# Designing a minibinder against a Rotaria DUF4476 domain-containing protein

Target, a DUF4476 domain-containing protein from Rotaria: MFFFAPPFIHNSLQRYIIPIQSDWSSIIIKMNSTNFNHLLEAVKKSAFKDDQVDLIETTIRSNWIISSSQVVQLMKLIPFDDGKLAVAKAAYRYACDQGSYPSVVSGALTFSDAKEELNKYIRQY

Starting minibinder: MTFAEAVRRLREKSPEIYGDFRFEMRFLEEQLEGNGELFEEEIEALAEAVEELRRARGEEARARRRRRFNRAARRLLERVRAARA

Backbone model:
Amino acid sequence: MFFFAPPFIHNSLQRYIIPIQSDWSSIIIKMNSTNFNHLLEAVKKSAFKDDQVDLIETTIRSNWIISSSQVVQLMKLIPFDDGKLAVAKAAYRYACDQGSYPSVVSGALTFSDAKEELNKYIRQY
Amino acid sequence: MTFAEAVRRLREKSPEIYGDFRFEMRFLEEQLEGNGELFEEEIEALAEAVEELRRARGEEARARRRRRFNRAARRLLERVRAARA
């Protein structure tokens, strides 16, 4: 009684089928949603700008990454443009989509002189 | 109390909070020049919130008074911006 196992064939001539490219240009990397939601809740509990900004900056630094959309959500929790601007500046180096920053994040500021301060910061970065 | 008086008290007694408010304060100062009586109710609420914050002792009381101040300030801003639009 005979059992045959098929031999494994190693072929030195390989053909690579390169998949037709897909458009992935819109993929945005962001802070983990659990950590981000925890940050949002913590910021809501604070009443003082310096505490809010310090908490945000510390959390972004330890997570290393954030999206401009997430930055806007944080800015909406801060009452006034000075604190919003401080968040926007602190987050910029960690933003995965810096190209969108002027249009997306500047729009979350109310006053034109605050927007101009952000634009100057980005230009000098 | 007038807007200018409320601002002066805030700047003298809570310069850190005044700094938080610098863009809004500049806007309000520009818009309310000579027209303080138009928003008298909101200005009085802001002045009261400044006084309560000035007098607050302890972390919890200060946080409560800061939130009240933030609301009074936002209400004034919303009224002034709406009237300007």
């Amino acid at each position: 009684m005979f059992f045959f196992a098929p031999p494994f064939i190693h072929n030195s001539l390989q053909r690579y089928i390169i998949p037709i490219q897909s458009d992935w240009s819109s993929i945005i990397i962001k802070m983990n949603s659990t950590n981000f939601n925890h940050l949002l809740e913590a910021v809501k509990k604070s009443a003082f700008k310096d505490d809010q900004v310090d908490l945000i900056e510390t959390t972004i630094r330890s997570n290393w990454i954030i999206s401009s959309s997430q930055v806007v959500q944080l800015m909406k929790l801060i009452p006034f443009d000075d604190g919003k601007l401080a968040v926007a500046k602190a987050a910029y180096r960690y933003a995965c989509d810096q190209g969108s920053y002027p249009s997306v994040v500047s729009g979350a500021l109310t006053f034109s002189d605050a927007k101009e301060e952000l634009n100057k910061y980005i230009r000098q970065y | 109390m007038t807007f200018a008086e409320a601002v002066r008290r805030l700047r003298e007694k809570s310069p850190e909070i005044y700094g938080d408010f610098r863009f809004e304060m500049r806007f309000l100062e520009e818009q309310l020049e000579g027209n303080g009586e138009l928003f008298e109710e909101e200005i009085e609420a802001l002045a009261e919130a400044v006084e309560e914050l000035r007098r607050a002792r302890g972390e919890e009381a200060r946080a409560r008074r800061r939130r009240r101040f933030n609301r009074a300030a936002r209400r004034l801003l919303e009224r002034v911006r709406a009237a300007r639009a």

All structures and binding outcomes here were predicted in silico, not measured.

## 1. E30R and N70D

The binder's Glu30, on helix 2, had no steady contact with the target, while Asn70, on helix 4, lay against the target's Pro79 and Phe80. Together, E30R and N70D were predicted to weaken binding greatly. The variant had no reliable bound structure, and the starting design remained the parent. A carboxylate may have been costly to bury against this nonpolar loop, although the charge reversal at position 30 could also have contributed.

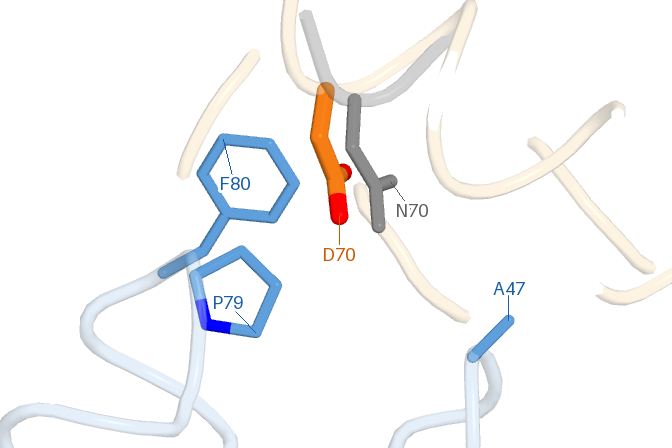
N70D, overlaid on the parent's pose, near the target's Ala47, Pro79 and Phe80, with the old side chain gray, the new one orange and target residues blue. Throughout, dashed lines are the polar contacts of just the one model drawn; the description keeps to bonds found in a majority of the models.

## 2. R67K and R74L

On helix 4, Arg67 touched the target's Ala47 and hydrogen-bonded to the backbone of Lys45. Arg74 rested on the target's Phe80 and hydrogen-bonded to the backbone of Pro79. Once R67K and R74L were introduced, the modelled interaction strengthened, and this design became the parent.

Both hydrogen bonds disappeared, but Lys67 still met Ala47 and Leu74 still met Phe80. Leucine may have covered the aromatic ring better than a flexible, charged arginine, though the two mutations' contributions could not be separated.

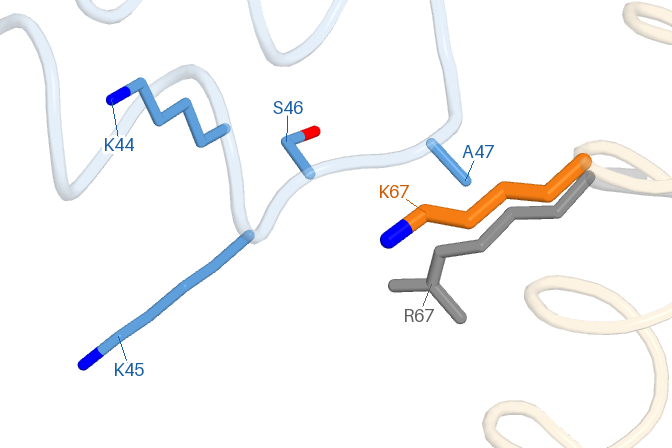
R67K beside the target's Lys44, Lys45, Ser46 and Ala47.

## 3. F27M and R66E

The binder's Phe27 lay against the target's Phe111, and Arg66 against its Ala47 and Phe48. The F27M and R66E changes sharply decreased the predicted affinity, leaving no dependable pose, and neither was kept. The pair probably gave up favorable ring-to-ring packing and placed a negative charge near an aromatic face, where a cation is generally better suited.

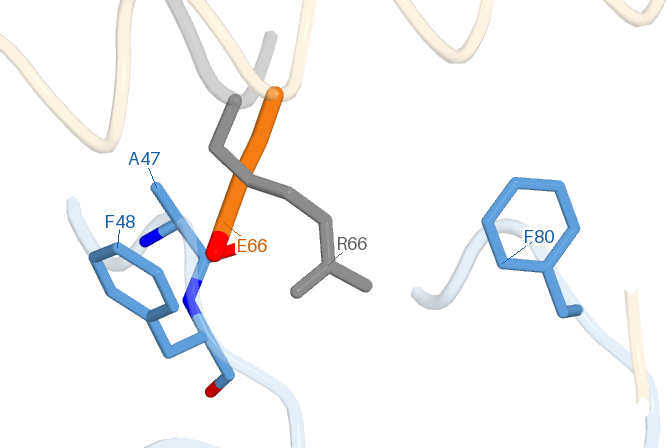
R66E, overlaid on the parent's pose, with the target's Ala47, Phe48 and Phe80.

## 4. E24L and A63Y

Glu24, on helix 2, fitted against the target's Phe80 and Phe111 and hydrogen-bonded to the backbone of Asp81, despite that residue's nearby negative charge. The binder's Ala63 only grazed the target's Ala47 and Phe48. E24L with A63Y greatly weakened computed binding, and the parent stood.

No convincing complex emerged. Leucine removed the charge repulsion but could not make the hydrogen bond, which may have mattered more. Tyrosine may also have been too bulky for position 63.

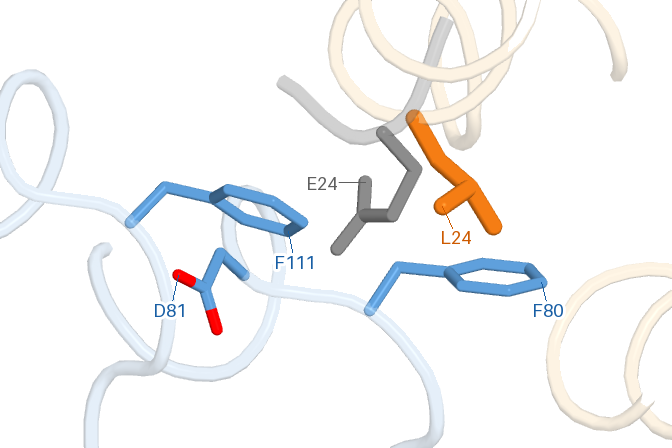
E24L, overlaid on the parent's pose, among the target's Phe80, Asp81 and Phe111.

## 5. R62F and R81N

Both arginines sat on helix 4 at the margins of the interface, Arg62 brushing the target's Phe48 and Arg81 its Thr110. With R62F and R81N in place, the predicted interaction became much weaker and the binder's placement uncertain. Both were discarded. Such slight contacts did not explain so large a loss.

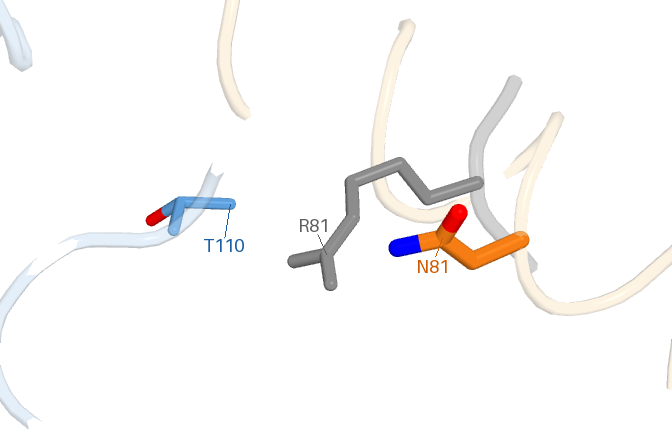
R81N, overlaid on the parent's pose, near the target's Thr110.

## 6. R22Q and A63L

Arg22, on helix 2, lay along the target's Asp82 and formed salt bridges with it and Glu117. The binder's Ala63 lightly touched the target's Ala47 and Phe48. The R22Q and A63L changes steeply lowered the expected affinity, gave no reliable pose and were dropped. Neutral glutamine could not balance the acidic patch, a plausible cause, though leucine, like tyrosine earlier, may have crowded position 63.

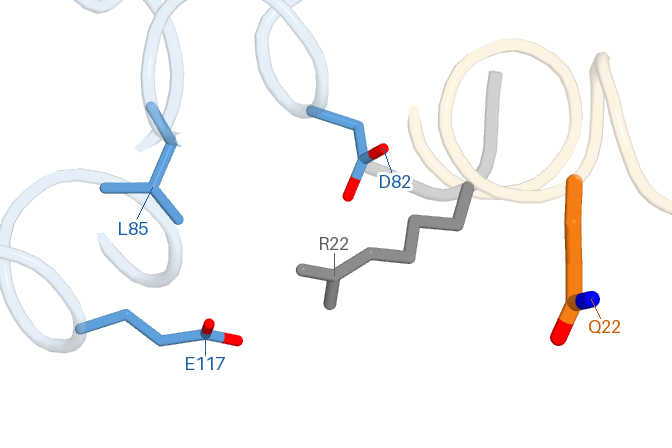
R22Q, overlaid on the parent's pose, facing the target's Asp82, Leu85 and Glu117.

## 7. E24D and L74K

The binder's Glu24 reached between the target's Phe80 and Phe111 to the Asp81 backbone, and Leu74 covered part of Phe80. E24D and L74K were predicted to impair binding severely. No credible pose was found, and the parent was retained.

Aspartate kept the charge but was a methylene shorter, perhaps too short for the hydrogen bond. Lysine returned a charge to position 74, where the earlier replacement of arginine by leucine had accompanied a gain.

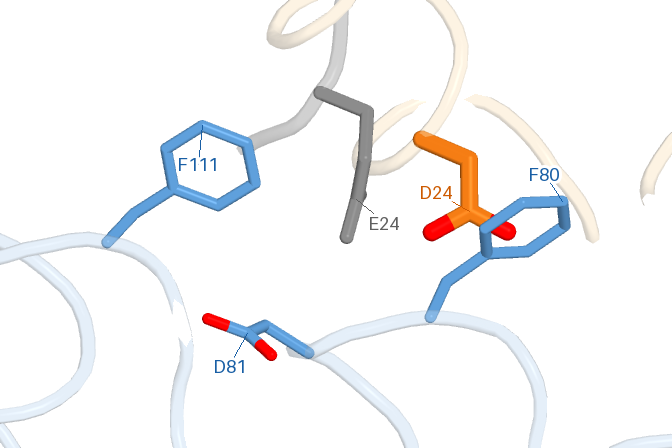
E24D, overlaid on the parent's pose, with the target's Phe80, Asp81 and Phe111.

## 8. R66F and A73R

On helix 4, Arg66 contacted the target's Ala47 and Phe48, and Ala73 sat against its Phe80. After R66F and A73R were introduced, the modelled interaction weakened drastically. The variant lacked a well-defined binding mode and was set aside. Arginine probably could not fit where a methyl group had met the ring, and a rigid phenylalanine may have followed the Ala47–Phe48 loop less well than Arg66 had.

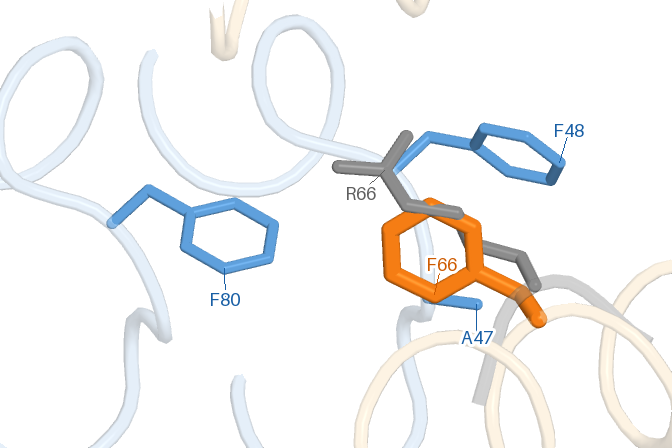
R66F, overlaid on the parent's pose, beside the target's Ala47, Phe48 and Phe80.

## 9. G19I and E24N

The binder's Gly19 made only glancing contact with the target's Asp82, while Glu24 engaged the target's Phe80, Phe111 and Asp81 backbone. The G19I and E24N changes greatly reduced the computed affinity, with no trustworthy pose, and were not carried forward.

Leucine, aspartate and asparagine at position 24 had now all accompanied large losses, suggesting that glutamate's reach and polar tip were both needed. Each came with another mutation, however, and here the branched isoleucine may have obstructed the approach to Asp82.

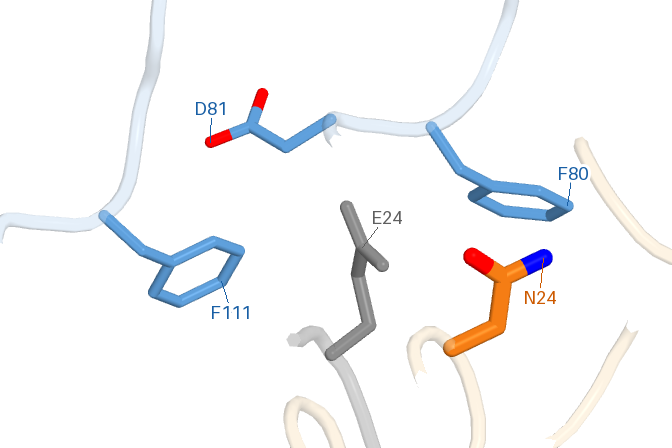
E24N, overlaid on the parent's pose, near the target's Phe80, Asp81 and Phe111.

## 10. F23L and A73P

Phe23, on helix 2, occupied a pocket lined by the target's Asp81, Asp82, Leu85, Phe111, Asp113, Ala114 and Glu117. The binder's Ala73 touched the target's Phe80. F23L with A73P was predicted to weaken binding greatly, and the parent was unchanged.

The complex could not be modelled with confidence. Leucine probably underfilled the pocket, while proline, lacking a backbone amide hydrogen, may have distorted helix 4.

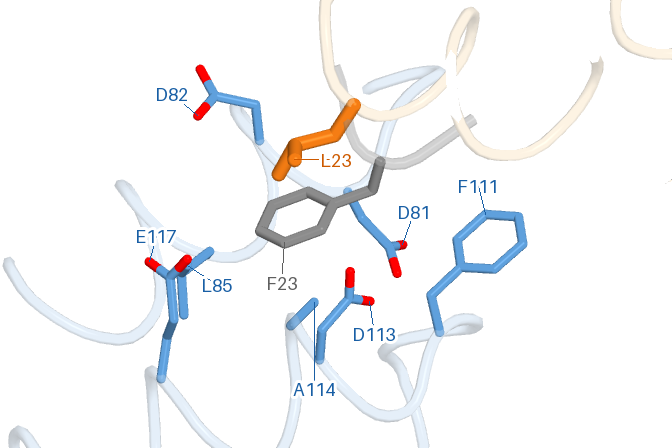
F23L, overlaid on the parent's pose, amid the target's Asp81, Asp82, Leu85, Phe111, Asp113, Ala114 and Glu117.

## 11. F21M and F23Y

On helix 2, Phe21 leaned on the target's Phe80, and Phe23 filled the pocket between the target's Asp82, Leu85, Phe111 and their neighbors. Once F21M and F23Y were introduced, the predicted interaction strengthened greatly, and this design became the parent.

Met21 kept the contact with Phe80. Tyr23 kept the pocket contacts except that with the target's Glu117, which also lost its salt bridge to the binder's Arg22. On helix 4, Lys67 and Asn70 gained hydrogen bonds to the backbones of the target's Lys44 and Ala47, respectively.

Tyrosine's hydroxyl may have suited the pocket's polar rim, although it showed no hydrogen bond of its own. Flexible methionine may have let the binder settle more closely around Phe80. Neither mutation was tested alone.

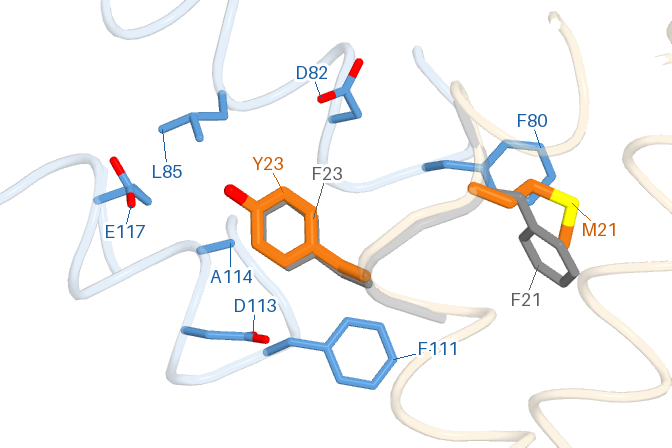
F23Y and F21M with the target's Phe80, Asp82, Leu85, Phe111, Asp113, Ala114 and Glu117.

## 12. E16F and F27N

The binder's Glu16 had no lasting target contact, whereas Phe27 met the target's Phe111. The E16F and F27N changes sharply decreased the modelled affinity, yielded no dependable pose and were rejected. As with methionine earlier, asparagine at position 27 removed an aromatic partner for Phe111, the likelier cause, though an effect of Phe16 could not be excluded.

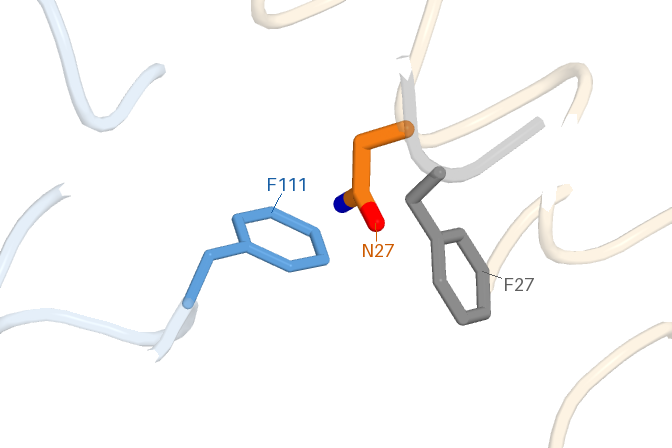
F27N, overlaid on the parent's pose, opposite the target's Phe111.

## 13. M21L and R62W

In this parent, Met21 lay against the target's Phe80 and Arg62 against its Phe48. M21L and R62W greatly weakened predicted binding. The binder's position became uncertain, and neither mutation was kept.

Leucine is hydrophobic but may have lacked the reach of methionine or phenylalanine. Tryptophan was the second aromatic residue at position 62 to accompany a large loss, hinting that the target's Phe48 preferred a flexible cation to another ring.

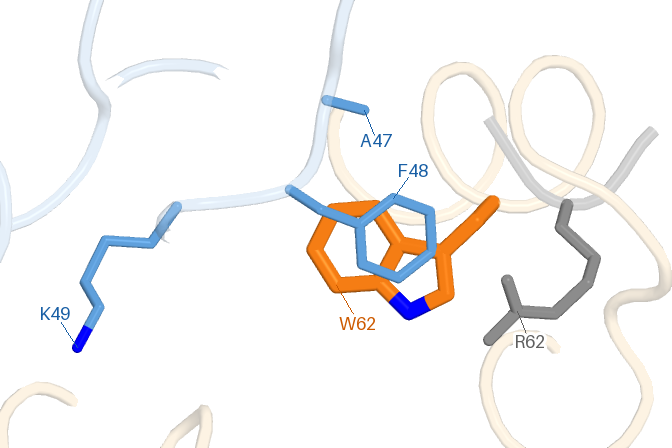
R62W, overlaid on the parent's pose, by the target's Ala47, Phe48 and Lys49.

## 14. M21E and R26E

The binder's Met21 contacted the target's Phe80, and Arg26 formed a salt bridge with its Asp113. With M21E and R26E introduced, the computed interaction became far weaker, no reliable complex formed, and the parent stood. Either mutation could have been responsible: one put a carboxylate against a hydrophobic ring, and the other set like charges opposite each other.

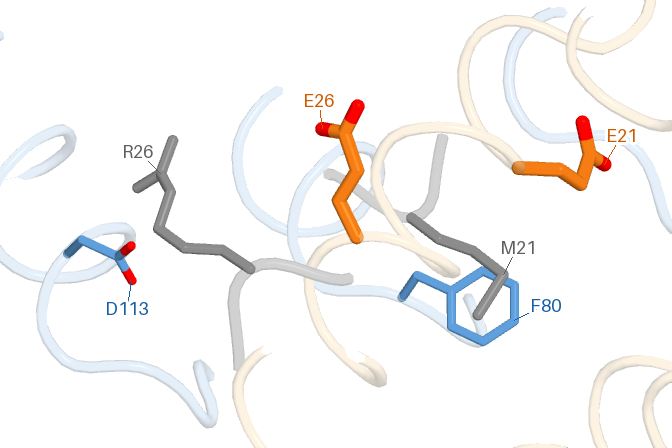
R26E and M21E, overlaid on the parent's pose, with the target's Asp113 and Phe80.

## 15. E16V and R22M

The binder's Glu16 still made no steady contact, while Arg22 lay along the target's Asp82 and formed a salt bridge with it. The E16V and R22M changes greatly lowered the predicted affinity, left no credible pose and were discarded.

Methionine offered a long side chain but, like glutamine earlier, no charge, suggesting that the salt bridge mattered. Both hydrophobic replacements of Glu16 had also accompanied losses, so an indirect role for that residue remained possible.

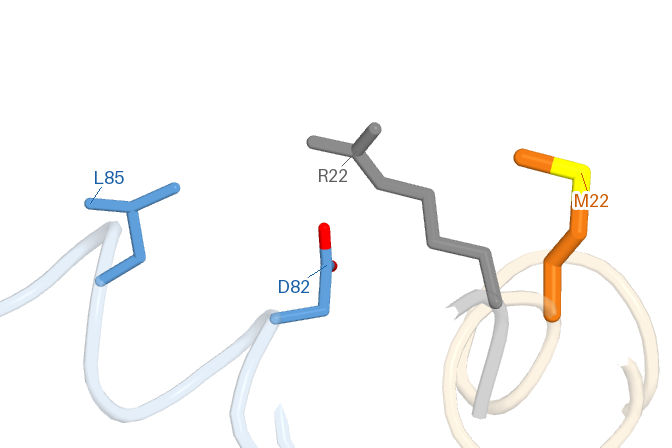
R22M, overlaid on the parent's pose, near the target's Asp82 and Leu85.

## 16. Y23Q and K67R

The binder's Tyr23 filled the pocket by the target's Leu85 and Phe111, and Lys67 touched the target's Ala47 and hydrogen-bonded to the Lys44 backbone. Y23Q with K67R was predicted to weaken binding severely, and the parent was retained.

No well-defined pose remained. Because arginine at position 67 had been compatible with the starting complex, the loss of the ring at position 23 was the likelier cause. Polarity alone apparently could not satisfy the pocket.

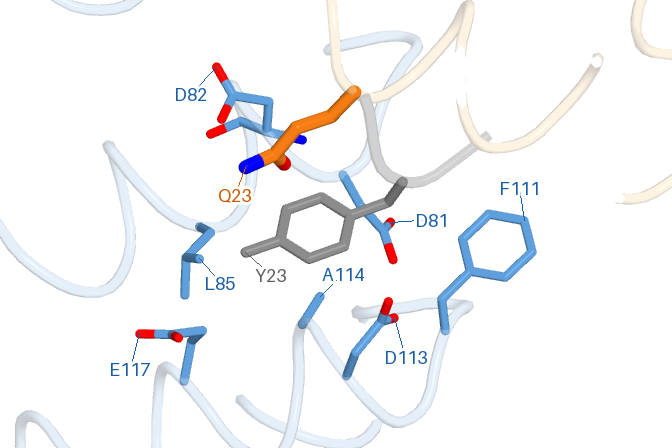
Y23Q, overlaid on the parent's pose, amid the target's Asp81, Asp82, Leu85, Phe111, Asp113, Ala114 and Glu117.

## 17. D20R and K67L

The binder's Asp20 lay against the target's Lys49 in a salt bridge, though close to the like charge of Asp82. Lys67 contacted the target's Ala47 and Lys44 backbone. Once D20R and K67L were introduced, the modelled interaction weakened greatly, and neither was carried forward.

Arg20 formed a salt bridge with the target's Asp50 in place of the one with Lys49, while Leu67 made no steady contact. The binder also lost the packing of Arg62 on Phe48 and of Arg66 on Ala47, and the hydrogen bond from Asn70 to Ala47. The new ion pair apparently could not offset this loosening of helix 4.

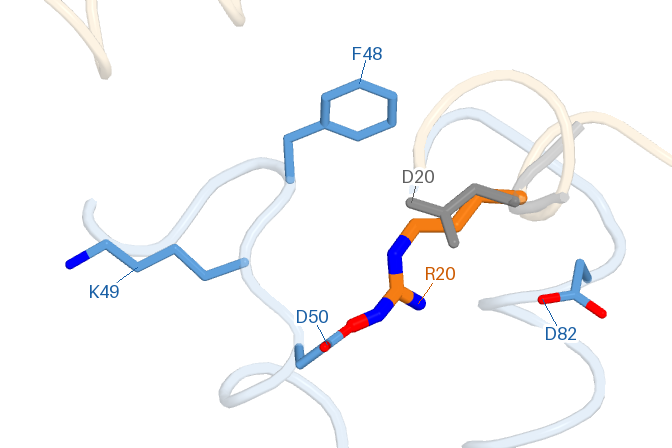
D20R with the target's Phe48, Lys49, Asp50 and Asp82.

## What the predictions favored

Design 11 was the best overall. It carried F21M, F23Y, R67K and R74L, had a confidently modelled interface, and was predicted to bind far better than the starting design.

Its sequence: MTFAEAVRRLREKSPEIYGDMRYEMRFLEEQLEGNGELFEEEIEALAEAVEELRRARGEEARARRRKRFNRAALRLLERVRAARA

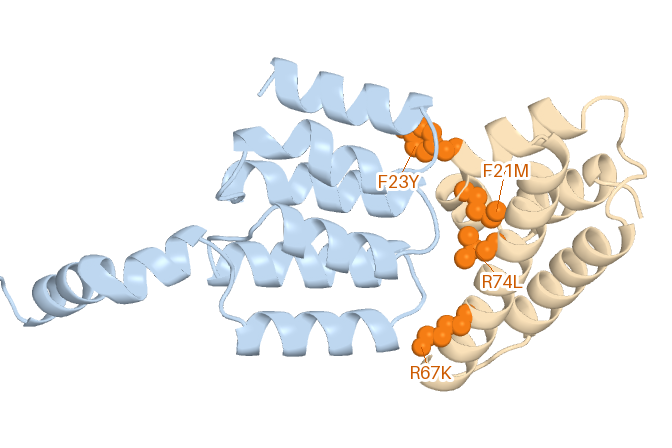
The whole final complex, with the target pale blue, the binder pale orange and side chains that differ from the start shown as orange spheres.

Because mutations came in pairs, preferences at single positions remained inferences. The predictions favored an aromatic ring at binder position 23, tyrosine in the best design, in the pocket by the target's Leu85 and Phe111, with the binder's Phe27 also against Phe111. Around the target's Phe80 they favored the binder's nonpolar Met21, Phe69 and Leu74, a small Ala73 and a neutral Asn70.

The favored polar residues on helix 2 were Glu24, long enough to reach the target's Asp81 backbone, arginines at 22 and 26 facing the target's Asp82 and Asp113, and Asp20 facing its Lys49. On helix 4, the long, basic Arg62, Arg66 and Lys67 suited the target's surface from Lys44 to Phe48.

The predictions disfavored removing the rings at binder positions 23 and 27, replacing Glu24, neutralizing or reversing the salt-bridging charges, and adding new charges against the target's Phe80. They also argued against bulk at binder positions 19, 63 and 73, aromatic rings at 62 and 66, and proline within helix 4.